Interviewer: The target is an acyl-CoA thioesterase from Xanthomonadales, and the site is a patch of strands with their neighbouring loops. The binder is a nanobody, numbered sequentially along its chain.

The target sequence is: MNDATPAHCYRMELSPRWGDLDAMNHVNNATYLRYLEEARIQWLNDQDTAWFDADNAPVLASATVNYRMPIEYPSRIAIELFALRIGTSSLTIGHRILDAGNGALHGDGHVVVVWIDRGSGKSSPLPEGIRRAAEKIARAE

The starting binder is: QVQLQESGGGLVQPGGSLRLSCAASGTPLEFLEFGWYRQAPGKERELVASIFFPENIDYAESVEGRFTISRDNVKNTLYLQMNSLKPEDTAMYYCRDEDSDSWGQGTQVTVSS

Folding the sequences together gives this model.
Amino acid sequence: MNDATPAHCYRMELSPRWGDLDAMNHVNNATYLRYLEEARIQWLNDQDTAWFDADNAPVLASATVNYRMPIEYPSRIAIELFALRIGTSSLTIGHRILDAGNGALHGDGHVVVVWIDRGSGKSSPLPEGIRRAAEKIARAE
Amino acid sequence: QVQLQESGGGLVQPGGSLRLSCAASGTPLEFLEFGWYRQAPGKERELVASIFFPENIDYAESVEGRFTISRDNVKNTLYLQMNSLKPEDTAMYYCRDEDSDSWGQGTQVTVSS
Repeated sequence: MNDATPAHCYRMELSPRWGDLDAMNHVNNATYLRYLEEARIQWLNDQDTAWFDADNAPVLASATVNYRMPIEYPSRIAIELFALRIGTSSLTIGHRILDAGNGALHGDGHVVVVWIDRGSGKSSPLPEGIRRAAEKIARAE
Repeated sequence: QVQLQESGGGLVQPGGSLRLSCAASGTPLEFLEFGWYRQAPGKERELVASIFFPENIDYAESVEGRFTISRDNVKNTLYLQMNSLKPEDTAMYYCRDEDSDSWGQGTQVTVSS
């Protein structure tokens, strides 16, 4: 099976803050979700297009994180995002959390994001610009 | 590669009941919008019922009160419970994953005496 690194991904780097740690010098596992959220928001904001409006907005339907190696302080991490599934109204966004220097894998997983029409409660289509942005980071199966 | 397979159709007398199932794979049914559609001979395919995360359910007026859409998230299976069936419910019934625009092959429901 080909396990090639995604050719197209969005990459963001950050350094944990001292307050992110537990007593064992490990980034708290719940904080991984905050890092991943920041990466998604930065990706969305980097697109020259709106990703929500008053009537249609994304919601996070599910998040999966596998904890591979503890993140310690001080360090620098990289978060890579890639599109695993691009639906009419949903995105499945895969993620990897890596040591920025040596590439060690700290975590991986995915989230499911769904766009919703707030008035009807039904799904709504991805904004066109967001669909195009997701296609640029699509992972070949 | 979304795959949908309907089952549970058949021949039933007026006033009877049937439960249709749609087994889904390759799609997270729990979080996406799914629907049951039907197509009677010579007619356009029409929406019968839809369900969307978390609890958004709609029915066509012609079936409201008689049909119930539901899902089993563990089995990744969509259901349509059809009660008080009428001859006008005779149709091929399809499930659809709205997010991928995928359809099953359909299951025939025939209501006649």

What does the site offer?

Designer: The target's strands carry nonpolar Val59, Ala61, Val112, Val114 and Ile116, along with positively charged Arg85. One loop presents Gly87 to Ser89, and another holds a second positive charge, Lys122. Every structure and binding effect discussed here is computed, not measured.

Interviewer: Each round is compared with the incumbent, the best design so far. Explain what F31I does to binding.

Designer: It enhances predicted binding and is carried forward. In CDR1, the binder's Phe31 rests against target Ala61 and Ser62. Isoleucine keeps Ala61 and trades Ser62 for Val112, so a compact, branched side chain may fit this nonpolar patch better.

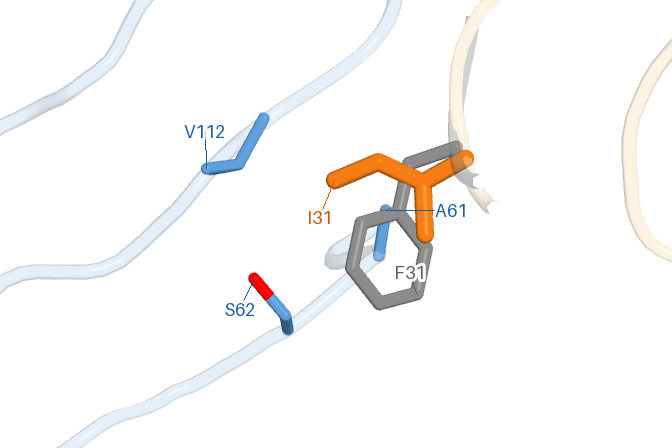
F31I beside target Ala61, Ser62 and Val112, with the old side chain gray, the new one orange and target residues blue. Dashes in these pictures mark polar contacts in a single prediction; a bond that most other predictions lack is treated as absent in the text.

Interviewer: What do L32E and S50G together do to the strength of the complex?

Designer: They weaken it greatly in the prediction, leaving no reliable binding pose. The binder's Leu32 grazes target Arg85, Ser90 and Val114, while its Ser50, in CDR2, hydrogen-bonds to target Lys122. Glutamate brings charge to a partly nonpolar spot and glycine removes a hydroxyl, so either could be responsible.

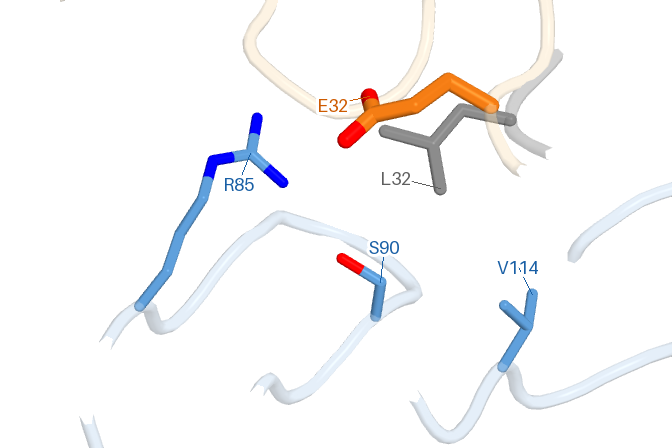
L32E, laid onto the earlier design's pose, with target Arg85, Ser90 and Val114.

Interviewer: Does D58Y strengthen the binder's hold on the target?

Designer: No, modelled binding gets weaker, so the incumbent stays. Asp58 in CDR2 forms a salt bridge with target Lys122, whereas tyrosine finds no lasting contact. The binder's Asn56 also loses its hydrogen bond to the backbone of target Ser120. Giving up the charge pairing probably contributes.

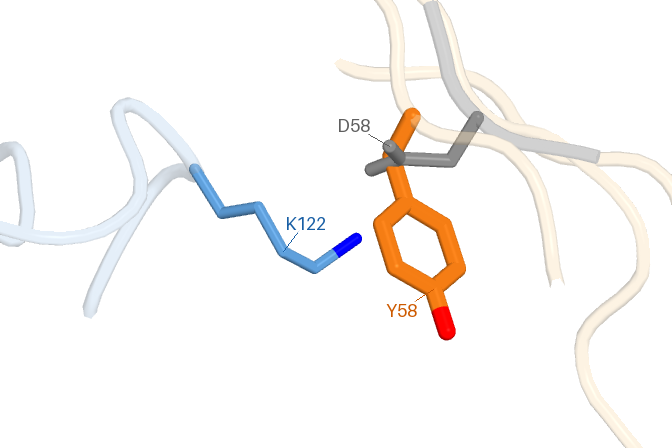
D58Y with target Lys122.

Interviewer: Does L32Y weaken or strengthen the grip?

Designer: It strengthens the predicted grip and joins the incumbent. Where leucine only brushes the surface, the binder's Tyr32 lies against target Arg85, Ser90 and Val112 and hydrogen-bonds to that arginine. The ring seems to fill the space better, outweighing a lost contact between binder Phe53 and target Val59.

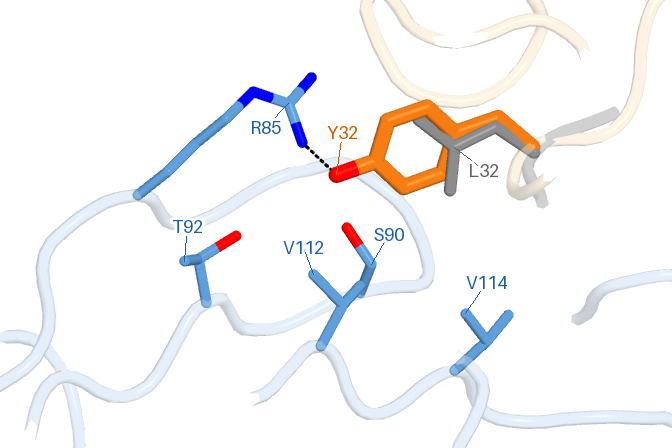
L32Y among target Arg85, Ser90, Thr92, Val112 and Val114.

Interviewer: True or false: Y32E costs the binder some of its binding.

Designer: True, much of the computed binding is lost, and tyrosine stays. With no dependable pose, there are no new contacts to read. Glutamate could in principle pair with target Arg85, but charge apparently cannot replace a ring lying across Arg85, Ser90 and Val112.

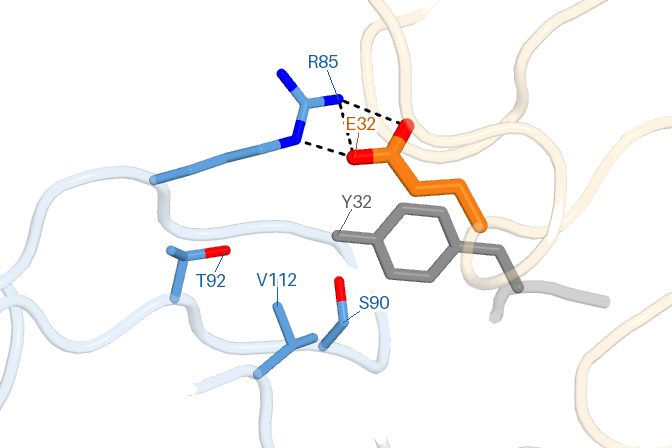
Y32E with target Arg85, Ser90, Thr92 and Val112.

Interviewer: Is the binder worse than the incumbent after Y32I and N56I?

Designer: Yes, it is predicted to bind far worse, and its placement becomes uncertain. The binder gives up the Tyr32 ring along with Asn56, which touches target Gly121 and hydrogen-bonds to the Ser120 backbone. Isoleucine's side chain is neither aromatic nor polar, but the two costs cannot be separated.

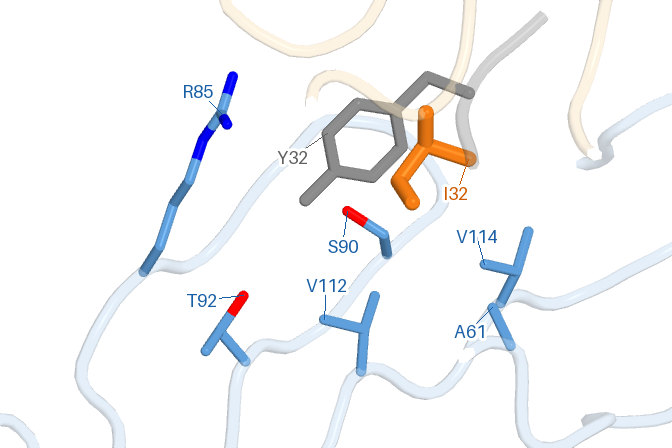
Y32I near target Arg85, Ser90, Val112 and Val114.

Interviewer: Explain what D99W does to binding.

Designer: It severely impairs predicted binding and is dropped. Asp99 in CDR3 forms a salt bridge with target Arg85, sits against Gly87, and hydrogen-bonds with Thr88, Ser89 and Ser90, largely through their backbone. Tryptophan yields no trustworthy pose, probably because a bulky neutral ring cannot nestle into that loop like a small carboxylate.

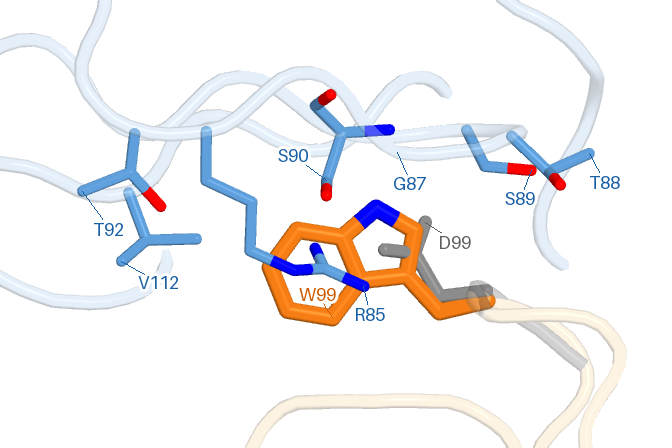
D99W, laid onto the earlier design's pose, with target Arg85 and Gly87 to Ser90.

Interviewer: What do F53A and D99N do to the strength of the complex?

Designer: They weaken the modelled complex sharply, and no clear pose emerges. Alanine removes the CDR2 ring that touches target Ala61. Asparagine keeps roughly the shape of binder Asp99 but lacks the charge that pairs with target Arg85. That charge may well matter, though this round does not isolate it.

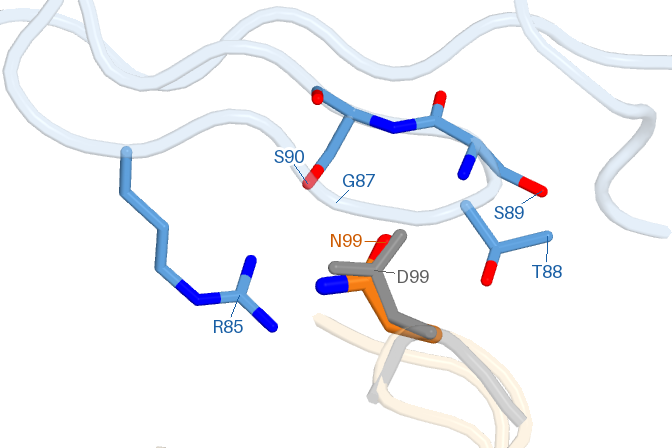
D99N, laid onto the earlier design's pose, beside target Arg85 and Gly87 to Ser90.

Interviewer: Do I31F and F53M strengthen the hold?

Designer: No, predicted binding gets weaker, and neither is kept. The binder's Ile31 now touches only target Val112, and phenylalanine adds Ala61 and Ser62. However, binder Met53 merely skims target Val59 where Phe53 meets Ala61, and binder Tyr32 stops leaning on target Arg85. The result agrees with the earlier preference for isoleucine, though both edits may contribute.

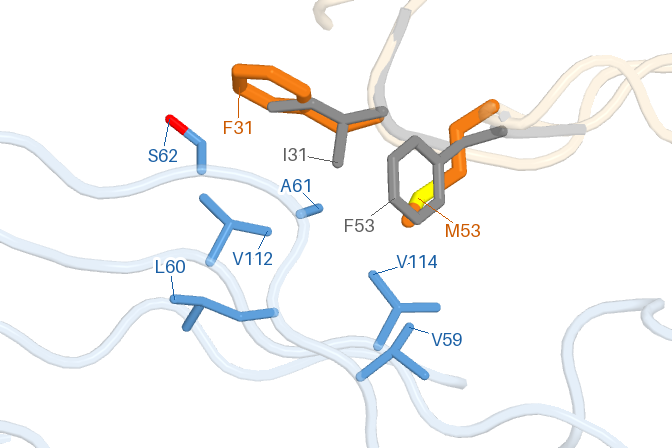
I31F and F53M with target Val59, Ala61, Ser62 and Val112.

Interviewer: Do E33P and F53Y weaken or strengthen the grip?

Designer: They weaken the computed grip greatly, with no settled pose. Glu33 in CDR1 makes a salt bridge with target Lys122 and hydrogen-bonds to both the backbone and side chain of Ser123. Proline cannot do that and may distort the loop. Tyrosine at binder position 53 adds a hydroxyl near nonpolar target Ala61, with an unknown share in the loss.

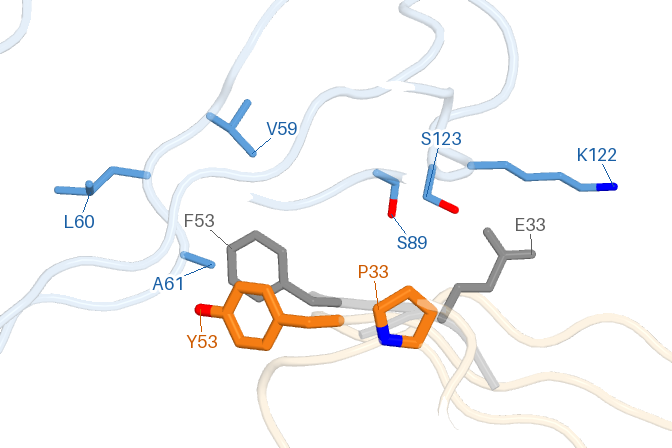
E33P and F53Y with target Val59, Ala61, Lys122 and Ser123.

Interviewer: True or false: E33R with F52Y costs the binder some binding.

Designer: True, the predicted loss is large, and the binder cannot be placed reliably. Arginine reverses the charge facing target Lys122, which plausibly causes repulsion. Meanwhile, binder Phe52 fits against target Val114, Ile116 and Gly121 to Ser123, where an added hydroxyl might not be welcome. Neither edit can be blamed alone.

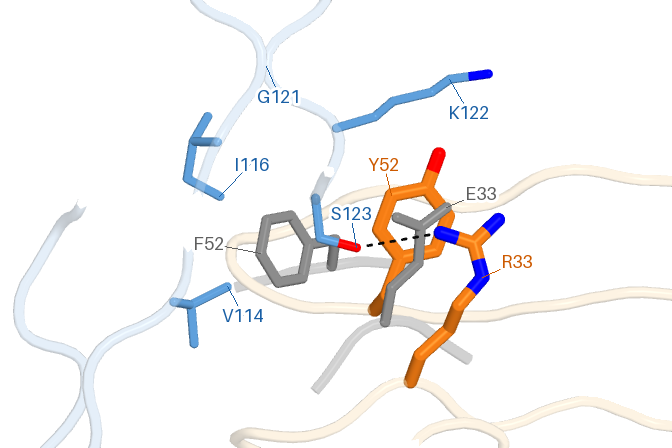
E33R and F52Y with target Val114, Ile116, Lys122 and Ser123.

Interviewer: Is the binder worse than the incumbent after F53L and P54Y?

Designer: No, it is expected to bind better, and both edits carry forward. The binder's Pro54 has no stable contact, but Tyr54 reaches target Ile116. Its Leu53 exchanges phenylalanine's contact with target Ala61 for light touches on Val59, Ala61, Val114 and Ile116.

Elsewhere, binder Asn56 moves its hydrogen bond from the backbone of target Ser120 to that of Gly121, while binder Tyr32 and Phe52 lose their packing against target Arg85 and Gly121, respectively. Covering Ile116 may explain the gain, but the credit belongs to the pair.

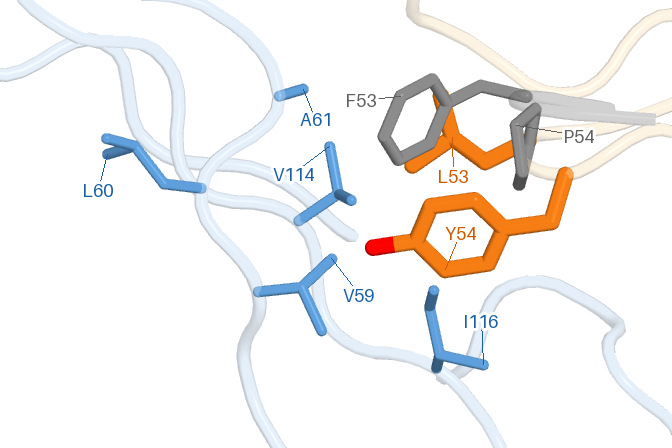
F53L and P54Y with target Val59, Ala61, Val114 and Ile116.

Interviewer: Explain what F34H does to binding.

Designer: It leaves predicted binding about unchanged, so the incumbent stays. Neither side chain at this CDR1 position steadily touches the target. The hydrogen bond from binder Tyr32 to target Arg85 disappears, which suggests that it contributes little.

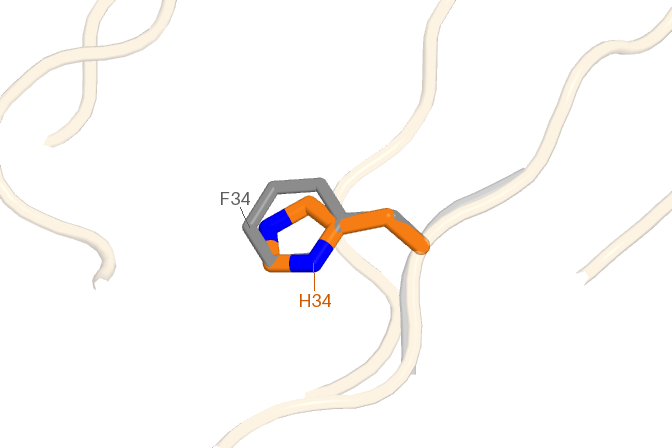
F34H, with no target residue close enough to be drawn.

Interviewer: What does S50R do to the strength of the complex?

Designer: It weakens the modelled complex and is set aside. The binder's Ser50 hydrogen-bonds to target Lys122, whereas arginine presses a like charge against it. Binder Glu33 also loses its salt bridge and packing with that lysine. A new contact between binder Ile31 and target Ser62 apparently cannot make up for this.

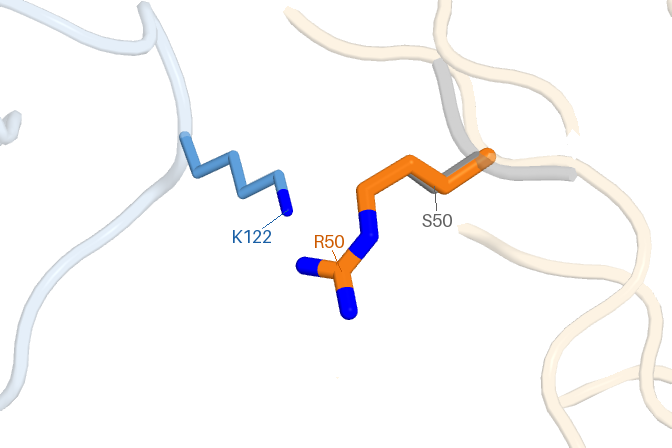
S50R beside target Lys122.

Interviewer: Does E55D strengthen the hold?

Designer: No, computed binding stays roughly where it is, and glutamate remains. Neither acid at this CDR2 position makes a persistent contact with the target, so shortening the side chain while keeping its charge probably changes little.

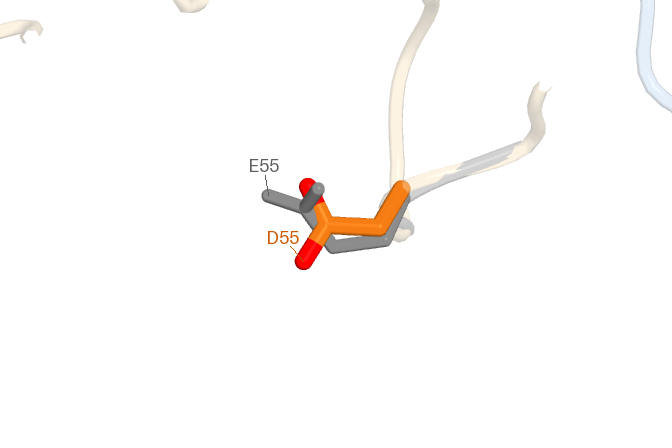
E55D, with no target residue near enough to be shown.

Interviewer: Does Y32F weaken or strengthen the grip?

Designer: Neither, the predicted grip is essentially unchanged, and the incumbent keeps Tyr32. Phenylalanine still covers target Ser90, Val112 and Val114, and rests against Arg85 in place of the hydrogen bond. Given the poorer results with leucine and glutamate, the ring seems to matter more than the hydroxyl.

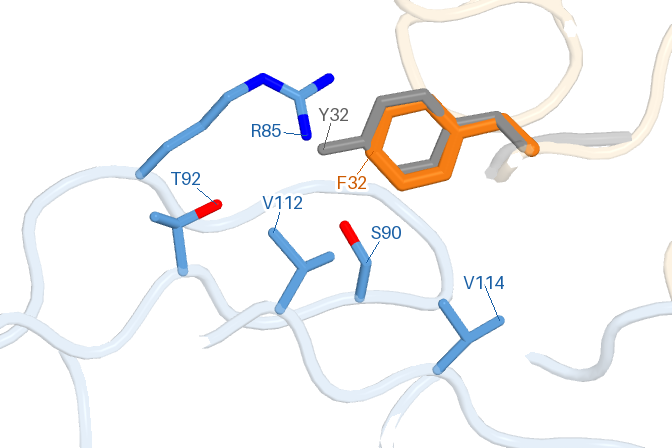
Y32F among target Arg85, Ser90, Thr92, Val112 and Val114.

Interviewer: Which design is best overall?

Designer: The one carrying F31I, L32Y, F53L and P54Y. It is predicted to bind far better than the start, with a confidently modelled interface.

Its sequence is: QVQLQESGGGLVQPGGSLRLSCAASGTPLEIYEFGWYRQAPGKERELVASIFLYENIDYAESVEGRFTISRDNVKNTLYLQMNSLKPEDTAMYYCRDEDSDSWGQGTQVTVSS

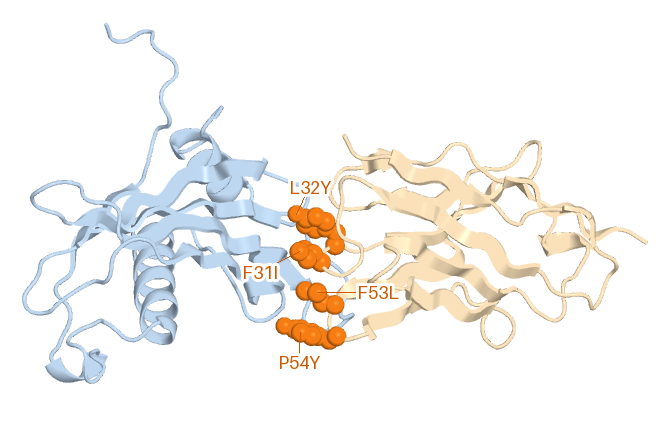
The whole final complex, with the target pale blue, the binder pale orange and side chains that differ from the start as orange spheres.

Interviewer: What does this target want from a binder?

Designer: The predictions favor nonpolar cover for the strands. On the binder, that means branched Ile31 against target Val112, and tyrosine or phenylalanine at position 32 over target Ser90, Val112 and Val114. Binder Phe52 covers target Val114 and Ile116, supported by the pairing of Leu53 and Tyr54 in CDR2.

They also favor acids facing the positive charges: binder Asp99 at target Arg85 and the Gly87 loop, and binder Glu33 at target Lys122 and Ser123. The binder's small, polar Ser50 and Asn56 add hydrogen bonds. Its Asp58 fares better than tyrosine, although that salt bridge is not among the final contacts.

The things to avoid are positive charge beside target Lys122, glutamate in place of the ring at binder position 32, and a bulky neutral replacement for binder Asp99. The case for keeping binder Glu33, Phe52 and Asn56 is less direct, since it rests on modelled contacts and paired edits.